# Minibinder edits against ribosome hibernation promoting factor

The target was ribosome hibernation promoting factor from unclassified Candidatus Omnitrophota.

Target sequence: MQNVRKEVELNLTITGRHFDVTSALKNYVEEKLGKLQRYASDIISIHVILEMEKHTAVAEINLAMKRYHINVKERSEDMYAAIDKAFDVVKNQLLRHEQKIKSHRVKKEEEIGG

Starting binder: SIEEDEELIEKYSGYTLEEVAENVGELADLIENGDGDLRDDYIQQFTFFSALYTAMLRREARQ

The two are predicted to dock like this:
């Protein structure tokens, strides 16, 4: 029997610009994405763009959520490091977004409770 | 440009035209009536979804 999960189907696209995305890189991105889902339950789609600019690896993440989008572009000498940086920035933005939502709810409760 | 529109739409291909239109309207309302502490965030998102909406409409008009 297949596991039944209460998850929205995730639309992931990985694009290489003048760069061949290896199976290893694809798997790495998919693994990082799996860990990212702990921080956001309403991701509609993610588009990851990998590119080499001269000697610099570039990883761009375009994340679609309801009423919220994230665009991150990070650079490193190594593509795996660029991917790590990009996903870390996305994670931090998701955490800050959730904190702003929680802070708004708490502020409203304080006003009512007096 | 047409190329910029297509790139933007592709990067965010999970959105439908209807969803983007709804987001624009909801964000416009939040800018006026929402939490003032979040207003800059609402404006940033409104600007993005408005640009995406316009790009999608321009693509539709070219067909």

All structures and effects on binding described here came from a prediction model, not from experiments.

## The binder's first loop and helix 3

Step 1 put phenylalanine in place of Tyr12, in the binder's first loop, and aspartate in place of Gln44, in helix 3. By the model, binding was about as likely as before, so the starting design remained the parent. Without the hydroxyl, the ring lost its hydrogen bond to target Asn62 but still lay against Asn62, Leu63 and His69, and now met Ala64. Neither residue at binder position 44 made steady contact.

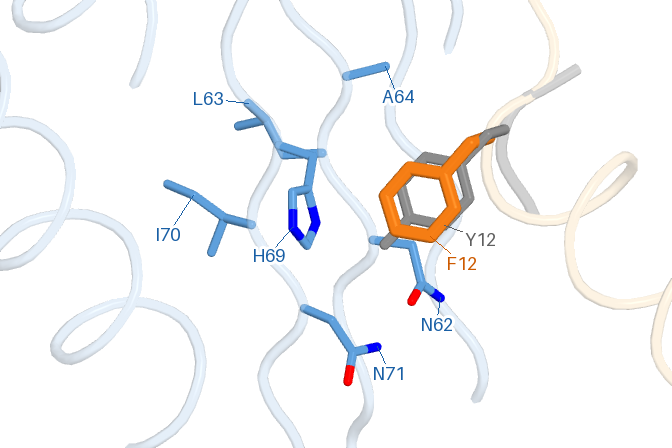
Phenylalanine (orange) in place of Tyr12 (gray), with target residues including Asn62, Leu63, Ala64 and His69 in blue. Only one of the repeated predictions is pictured each time, with dashes for its possible hydrogen bonds; the discussion ignores those that don't recur across predictions.

Step 2 tried isoleucine in place of Gly14, in the same loop, and proline in place of Leu38, in helix 3. The model rated this pair less likely to bind and could not place it confidently. Gly14 had only grazed the target, while Leu38 had rested on target Lys100 and His104. Isoleucine may have crowded the loop, or proline disturbed the helix.

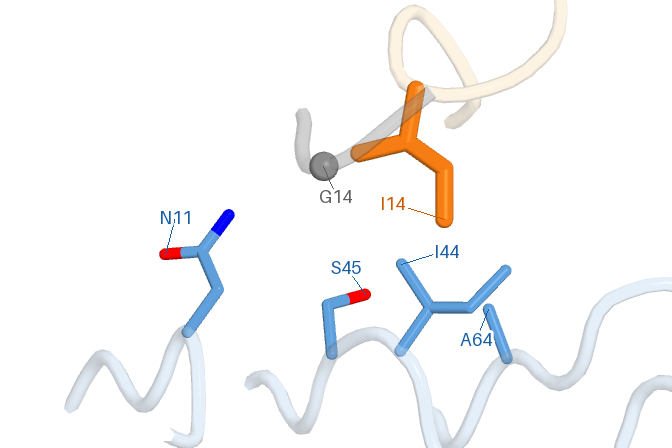
Isoleucine in place of Gly14, with target Asn11, Ile44, Ser45 and Ala64.

## Helix 2 and the neighboring loops

Step 3 introduced tyrosine in place of Leu27, in helix 2, and isoleucine in place of Asp35, in the following loop. The result was far more likely to bind, by the model, and became the parent. Leucine had hardly reached target Arg67, whereas tyrosine packed against it and hydrogen-bonded to its backbone, plausibly anchoring the helix. Ile35 still touched target His104, without aspartate's hydrogen bond. Binder Asp41 traded its salt bridge with target Lys100 for packing and a hydrogen bond with Tyr68. Neither edit was tested alone.

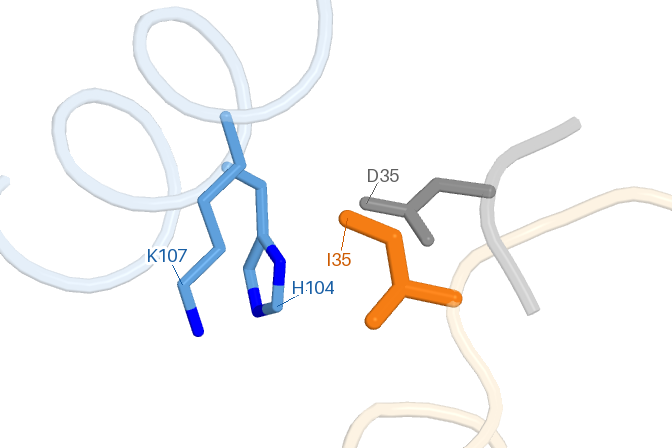
Isoleucine in place of Asp35, with target His104 and Lys107.

Step 4 combined asparagine in place of Glu19, in helix 2, with isoleucine in place of Phe48, in helix 3. The model judged binding far less likely. Position 19 lost its faint contact with target Ile44. Ile48 still met target His69, though without a flat ring to lay against it. Binder Tyr12 lost hold of target Asn62 and Leu63, suggesting a shifted loop.

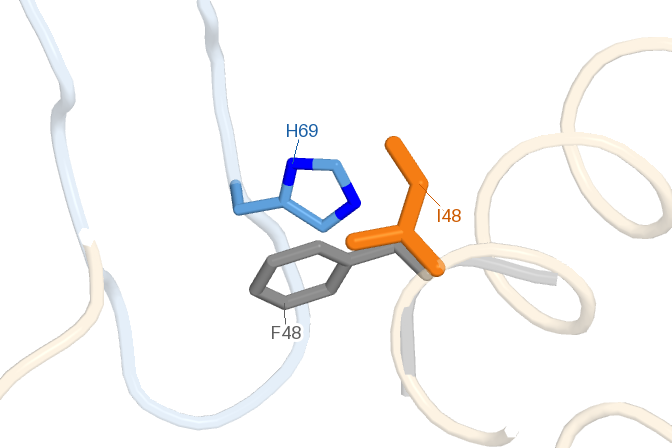
Isoleucine in place of Phe48, beside target His69.

Step 5 used tyrosine in place of Gly14 and phenylalanine in place of Ile35. This variant was also far less likely to bind, by the model. Tyr14 gained packing on target Ser45, His47 and Ala64, but Phe35 lost target His104, and binder Glu7 lost its salt bridge to target Arg17. The bulky new ring at 14 may have pushed neighboring contacts apart.

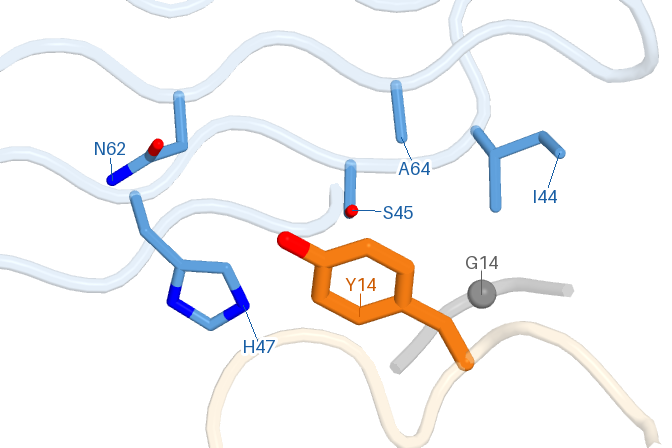
Tyrosine in place of Gly14, with target Ile44, Ser45, His47, Asn62 and Ala64.

Step 6 made one edit, leucine in place of Glu19. By the model it made binding far more likely, and it was carried forward. Glutamate had only brushed target Ile44, while leucine packed against Lys66. A lysine's long hydrocarbon stem offers a nonpolar surface, which probably suited leucine.

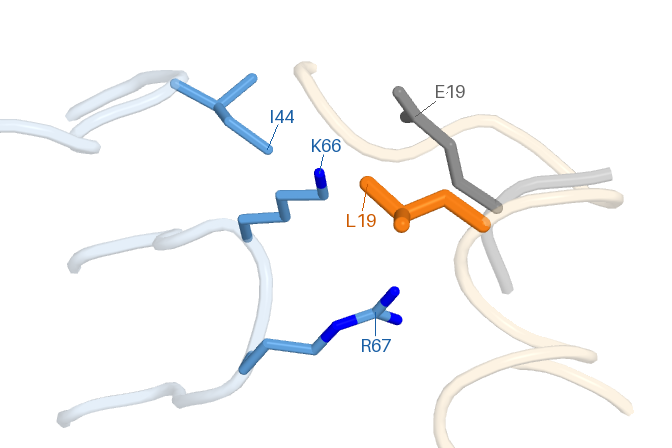
Leucine in place of Glu19, with target Ile44, Lys66 and Arg67.

## Contacts with the target's strands, Lys66–Tyr68 loop and Lys100

Step 7 placed glutamate in place of Lys11, in helix 1, and tyrosine in place of Phe49, in helix 3. The model found the pair less likely to bind. Lys11, although close to the target's positive Arg17, had formed a salt bridge with Glu60 and packed on Ile49 and Asn62. Glutamate gave up these contacts and faced Glu60 with a like charge. Tyr49 gained a hydrogen bond to the backbone of target Tyr68 but lost contact with Arg67.

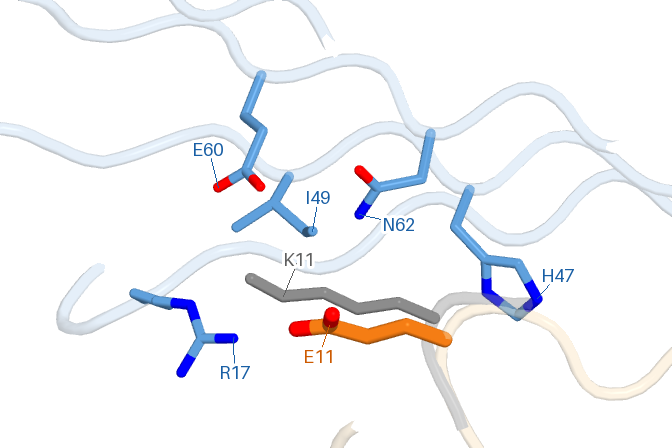
Glutamate in place of Lys11, with target Arg17, Ile49, Glu60 and Asn62.

Step 8 tested glutamine in place of both Asn23, in helix 2, and Phe48. Binding became far less likely, by the model, with no reliable pose. Asn23 had hydrogen-bonded to the backbone of target Lys66 and packed on Arg67. A longer amide may have overshot that site, and glutamine at 48 offered target His69 no ring.

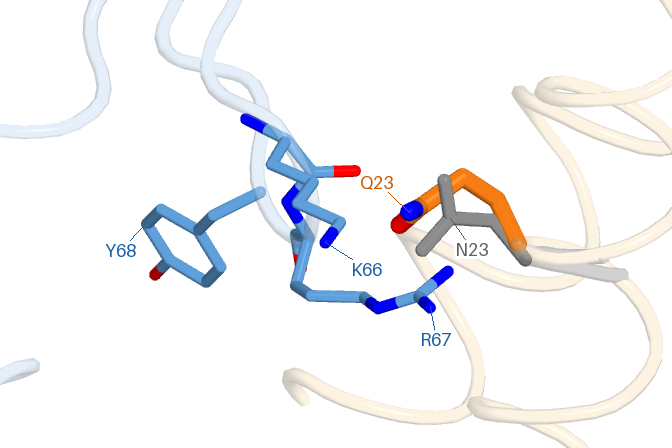
Glutamine in place of Asn23, laid onto the parent's pose, with target Lys66, Arg67 and Tyr68.

Step 9 brought valine in place of Ile35 and serine in place of Asp37, in helix 3. The modelled likelihood of binding hardly moved, and the parent stayed. By now Ile35 had no steady target contact, and Asp37 only skimmed target Lys100. Neither replacement made lasting contact, so these positions seemed peripheral.

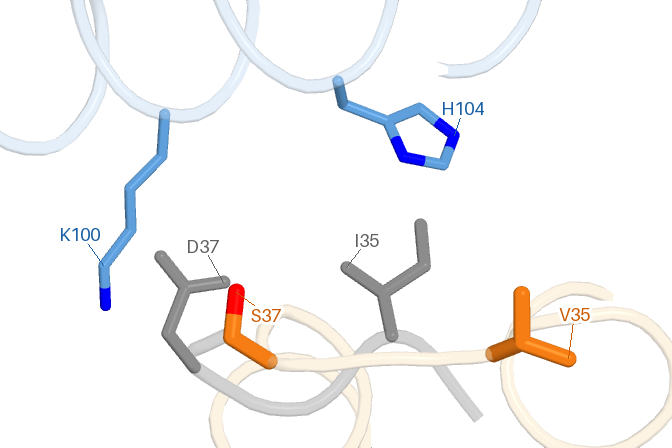
Valine in place of Ile35 and serine in place of Asp37, with target Lys100 and His104.

Step 10 paired leucine in place of Ser13, in the first loop, with histidine in place of Phe48. The model considered this far less likely to bind and left its placement uncertain. Ser13 had sat lightly against target Asn11 and Ser45, where leucine may not have fitted. Histidine kept a ring at 48, but a smaller, more polar partner for target His69.

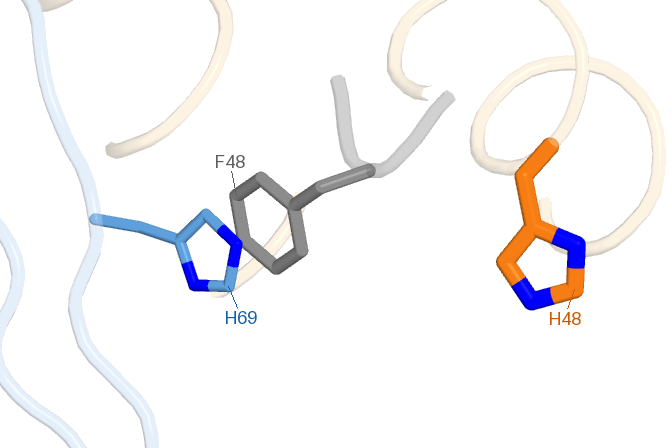
Histidine in place of Phe48, laid onto the parent's pose, beside target His69.

Step 11 changed one residue, with phenylalanine in place of Leu19. By the model, the binder was far less likely to bind. The ring kept target Lys66 and added Ile44, yet binder Asn23 and Phe49 lost their packing on target Arg67, and Phe49 also left Tyr68. The larger side chain probably wedged the helices away from this loop.

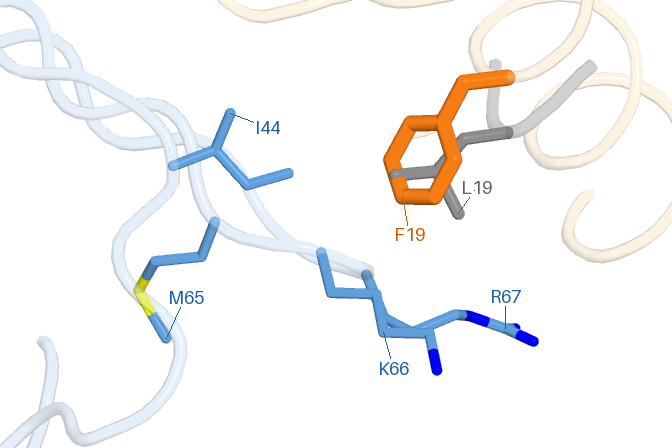
Phenylalanine in place of Leu19, with target Ile44, Met65, Lys66 and Arg67.

Step 12 tried serine in place of Asn23 and aspartate in place of Tyr27. The model gave a far lower likelihood of binding and no dependable pose. Both original residues had packed on target Arg67 and hydrogen-bonded to its loop's backbone. The shorter replacements presumably could not reach as well, even though aspartate complemented arginine's charge.

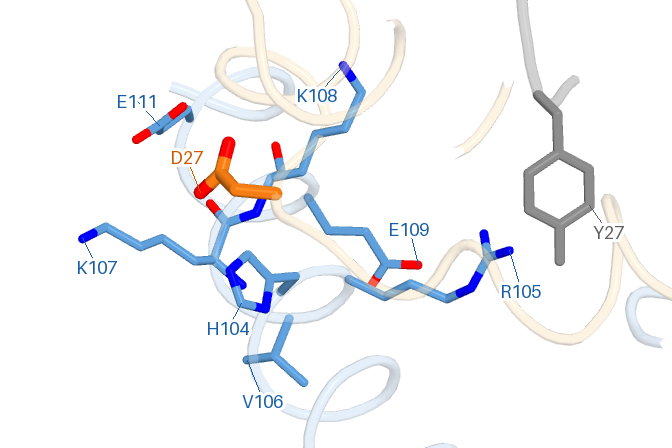
Aspartate in place of Tyr27, laid onto the parent's pose, with target residues from His104 to Glu111.

Step 13 put lysine in place of Tyr15, in the first loop, and glutamine in place of Phe49. These edits left the design far less likely to bind, by the model, and without a confident placement. Tyr15 had covered target Ile44, Ala64 and Met65 and hydrogen-bonded to the backbones of Met65 and Tyr68. Phe49 had rested on target Arg67 and Tyr68. Flexible polar chains were probably poor substitutes for these rings.

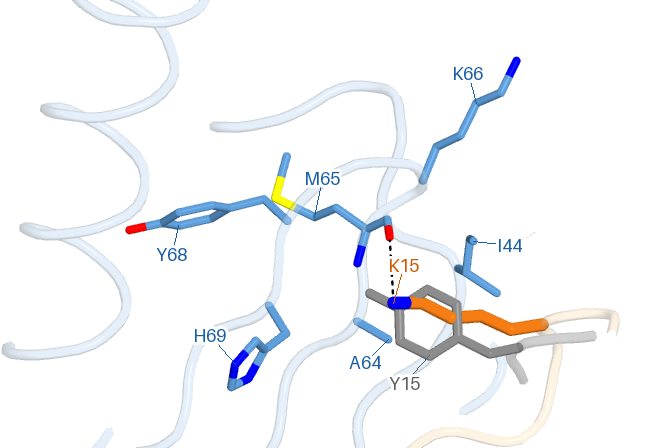
Lysine in place of Tyr15, with target Ile44, Ala64, Met65 and Tyr68.

## Binder positions facing His69, Arg67 and Lys100

Step 14 returned to phenylalanine in place of Tyr12, now with asparagine in place of Gln44. The model rated the pair more likely to bind, and it became the parent. Phe12 lost hydrogen bonds to target Asn62 and His69 but kept all the ring's packing. Asn44 just reached target His69, and binder Ser13 gained hydrogen bonds to target His47 and the Ser45 backbone, though a few contacts elsewhere lapsed. Both the parent and the accompanying edit differed from step 1, so phenylalanine alone could not be credited.

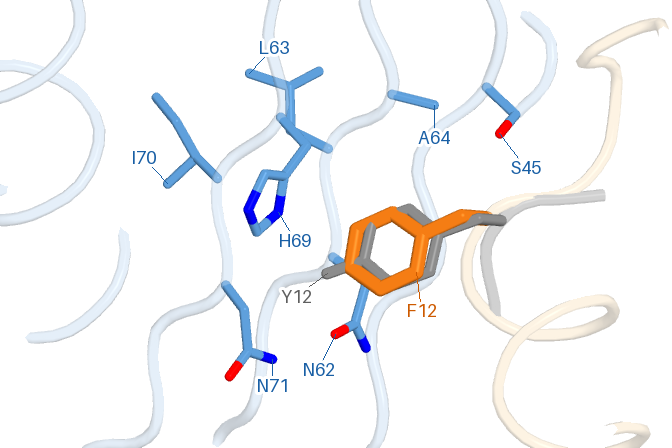
Phenylalanine in place of Tyr12, with target Ser45, Asn62, Leu63, Ala64 and His69.

Step 15 used glutamine in place of Phe12 and leucine in place of Tyr27. By the model, binding was far less likely, and no trustworthy pose emerged. The edits removed the ring lying across target Asn62, Leu63, Ala64 and His69, along with the tyrosine that held Arg67. Either loss could have been responsible.

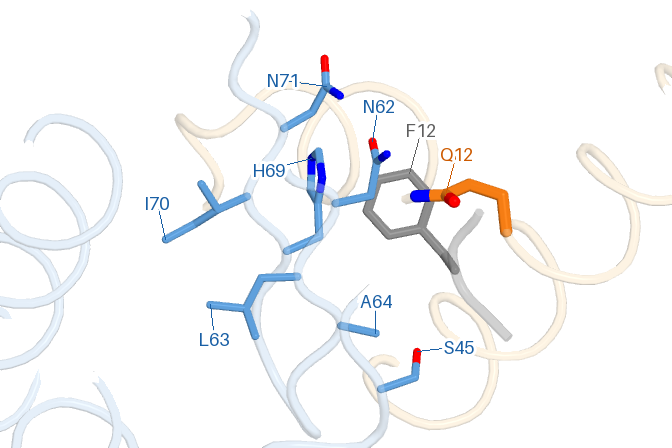
Glutamine in place of Phe12, laid onto the parent's pose, with target Asn62, Leu63, Ala64 and His69.

Step 16 introduced proline in place of Tyr27 and aspartate in place of Leu38. The variant came out far less likely to bind, by the model. Asp38 exchanged packing on target Lys100 for a salt bridge, but Pro27 made no steady contact and may have distorted helix 2. Binder Glu22 lost its salt bridge to target Arg67, and Ser13 its hydrogen bond to target His47.

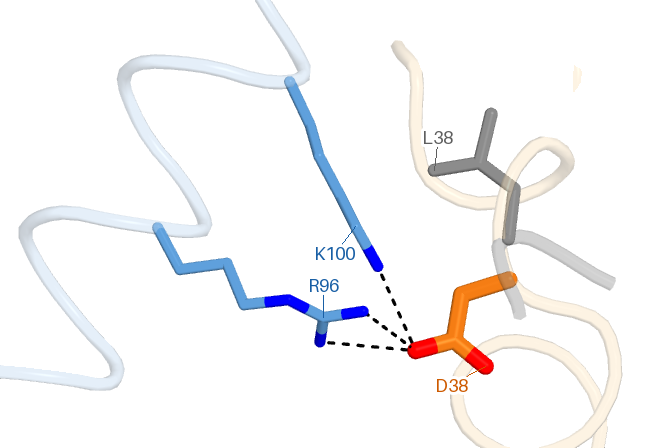
Aspartate in place of Leu38, with target Arg96 and Lys100.

## What the predictions favor

The best design came from step 14 and carried Phe12, Leu19, Tyr27, Ile35 and Asn44. By the model, it was far more likely to bind than the starting binder, with a confidently placed interface.

Final binder: SIEEDEELIEKFSGYTLELVAENVGEYADLIENGIGDLRDDYINQFTFFSALYTAMLRREARQ

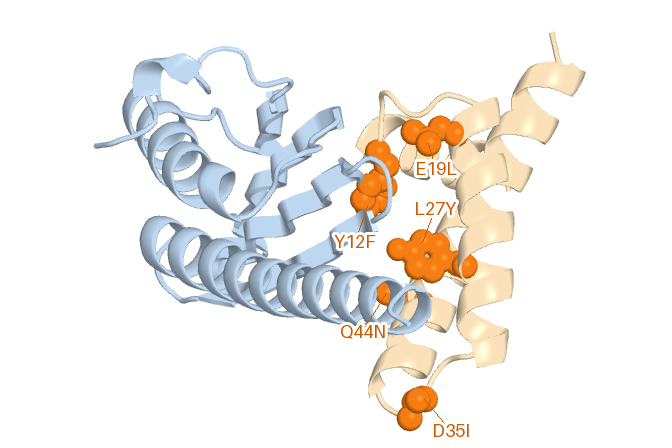
The final complex, with the target pale blue, the binder pale orange and side chains that differ from the start as orange spheres.

The predictions favored aromatic rings at binder positions 12 and 15 against the target's strands, with phenylalanine at 48 on target His69 and at 49 on Arg67 and Tyr68. The target's Lys66–Arg67 stretch suited nonpolar packing combined with backbone hydrogen bonds, supplied by binder Leu19, Asn23 and Tyr27. Binder Lys11 matched target Glu60, while acidic binder residues at 7, 22, 26 and 41 paired with target Arg17, Arg67 and Lys100.

The clearest preference was at binder position 19, where single edits favored leucine over both glutamate and phenylalanine. The other lessons rested on paired edits and were less certain. The model disfavored bulky residues at binder positions 13 and 14, a negative charge at 11, prolines in the helices, and nonaromatic or more polar substitutes for the interface rings.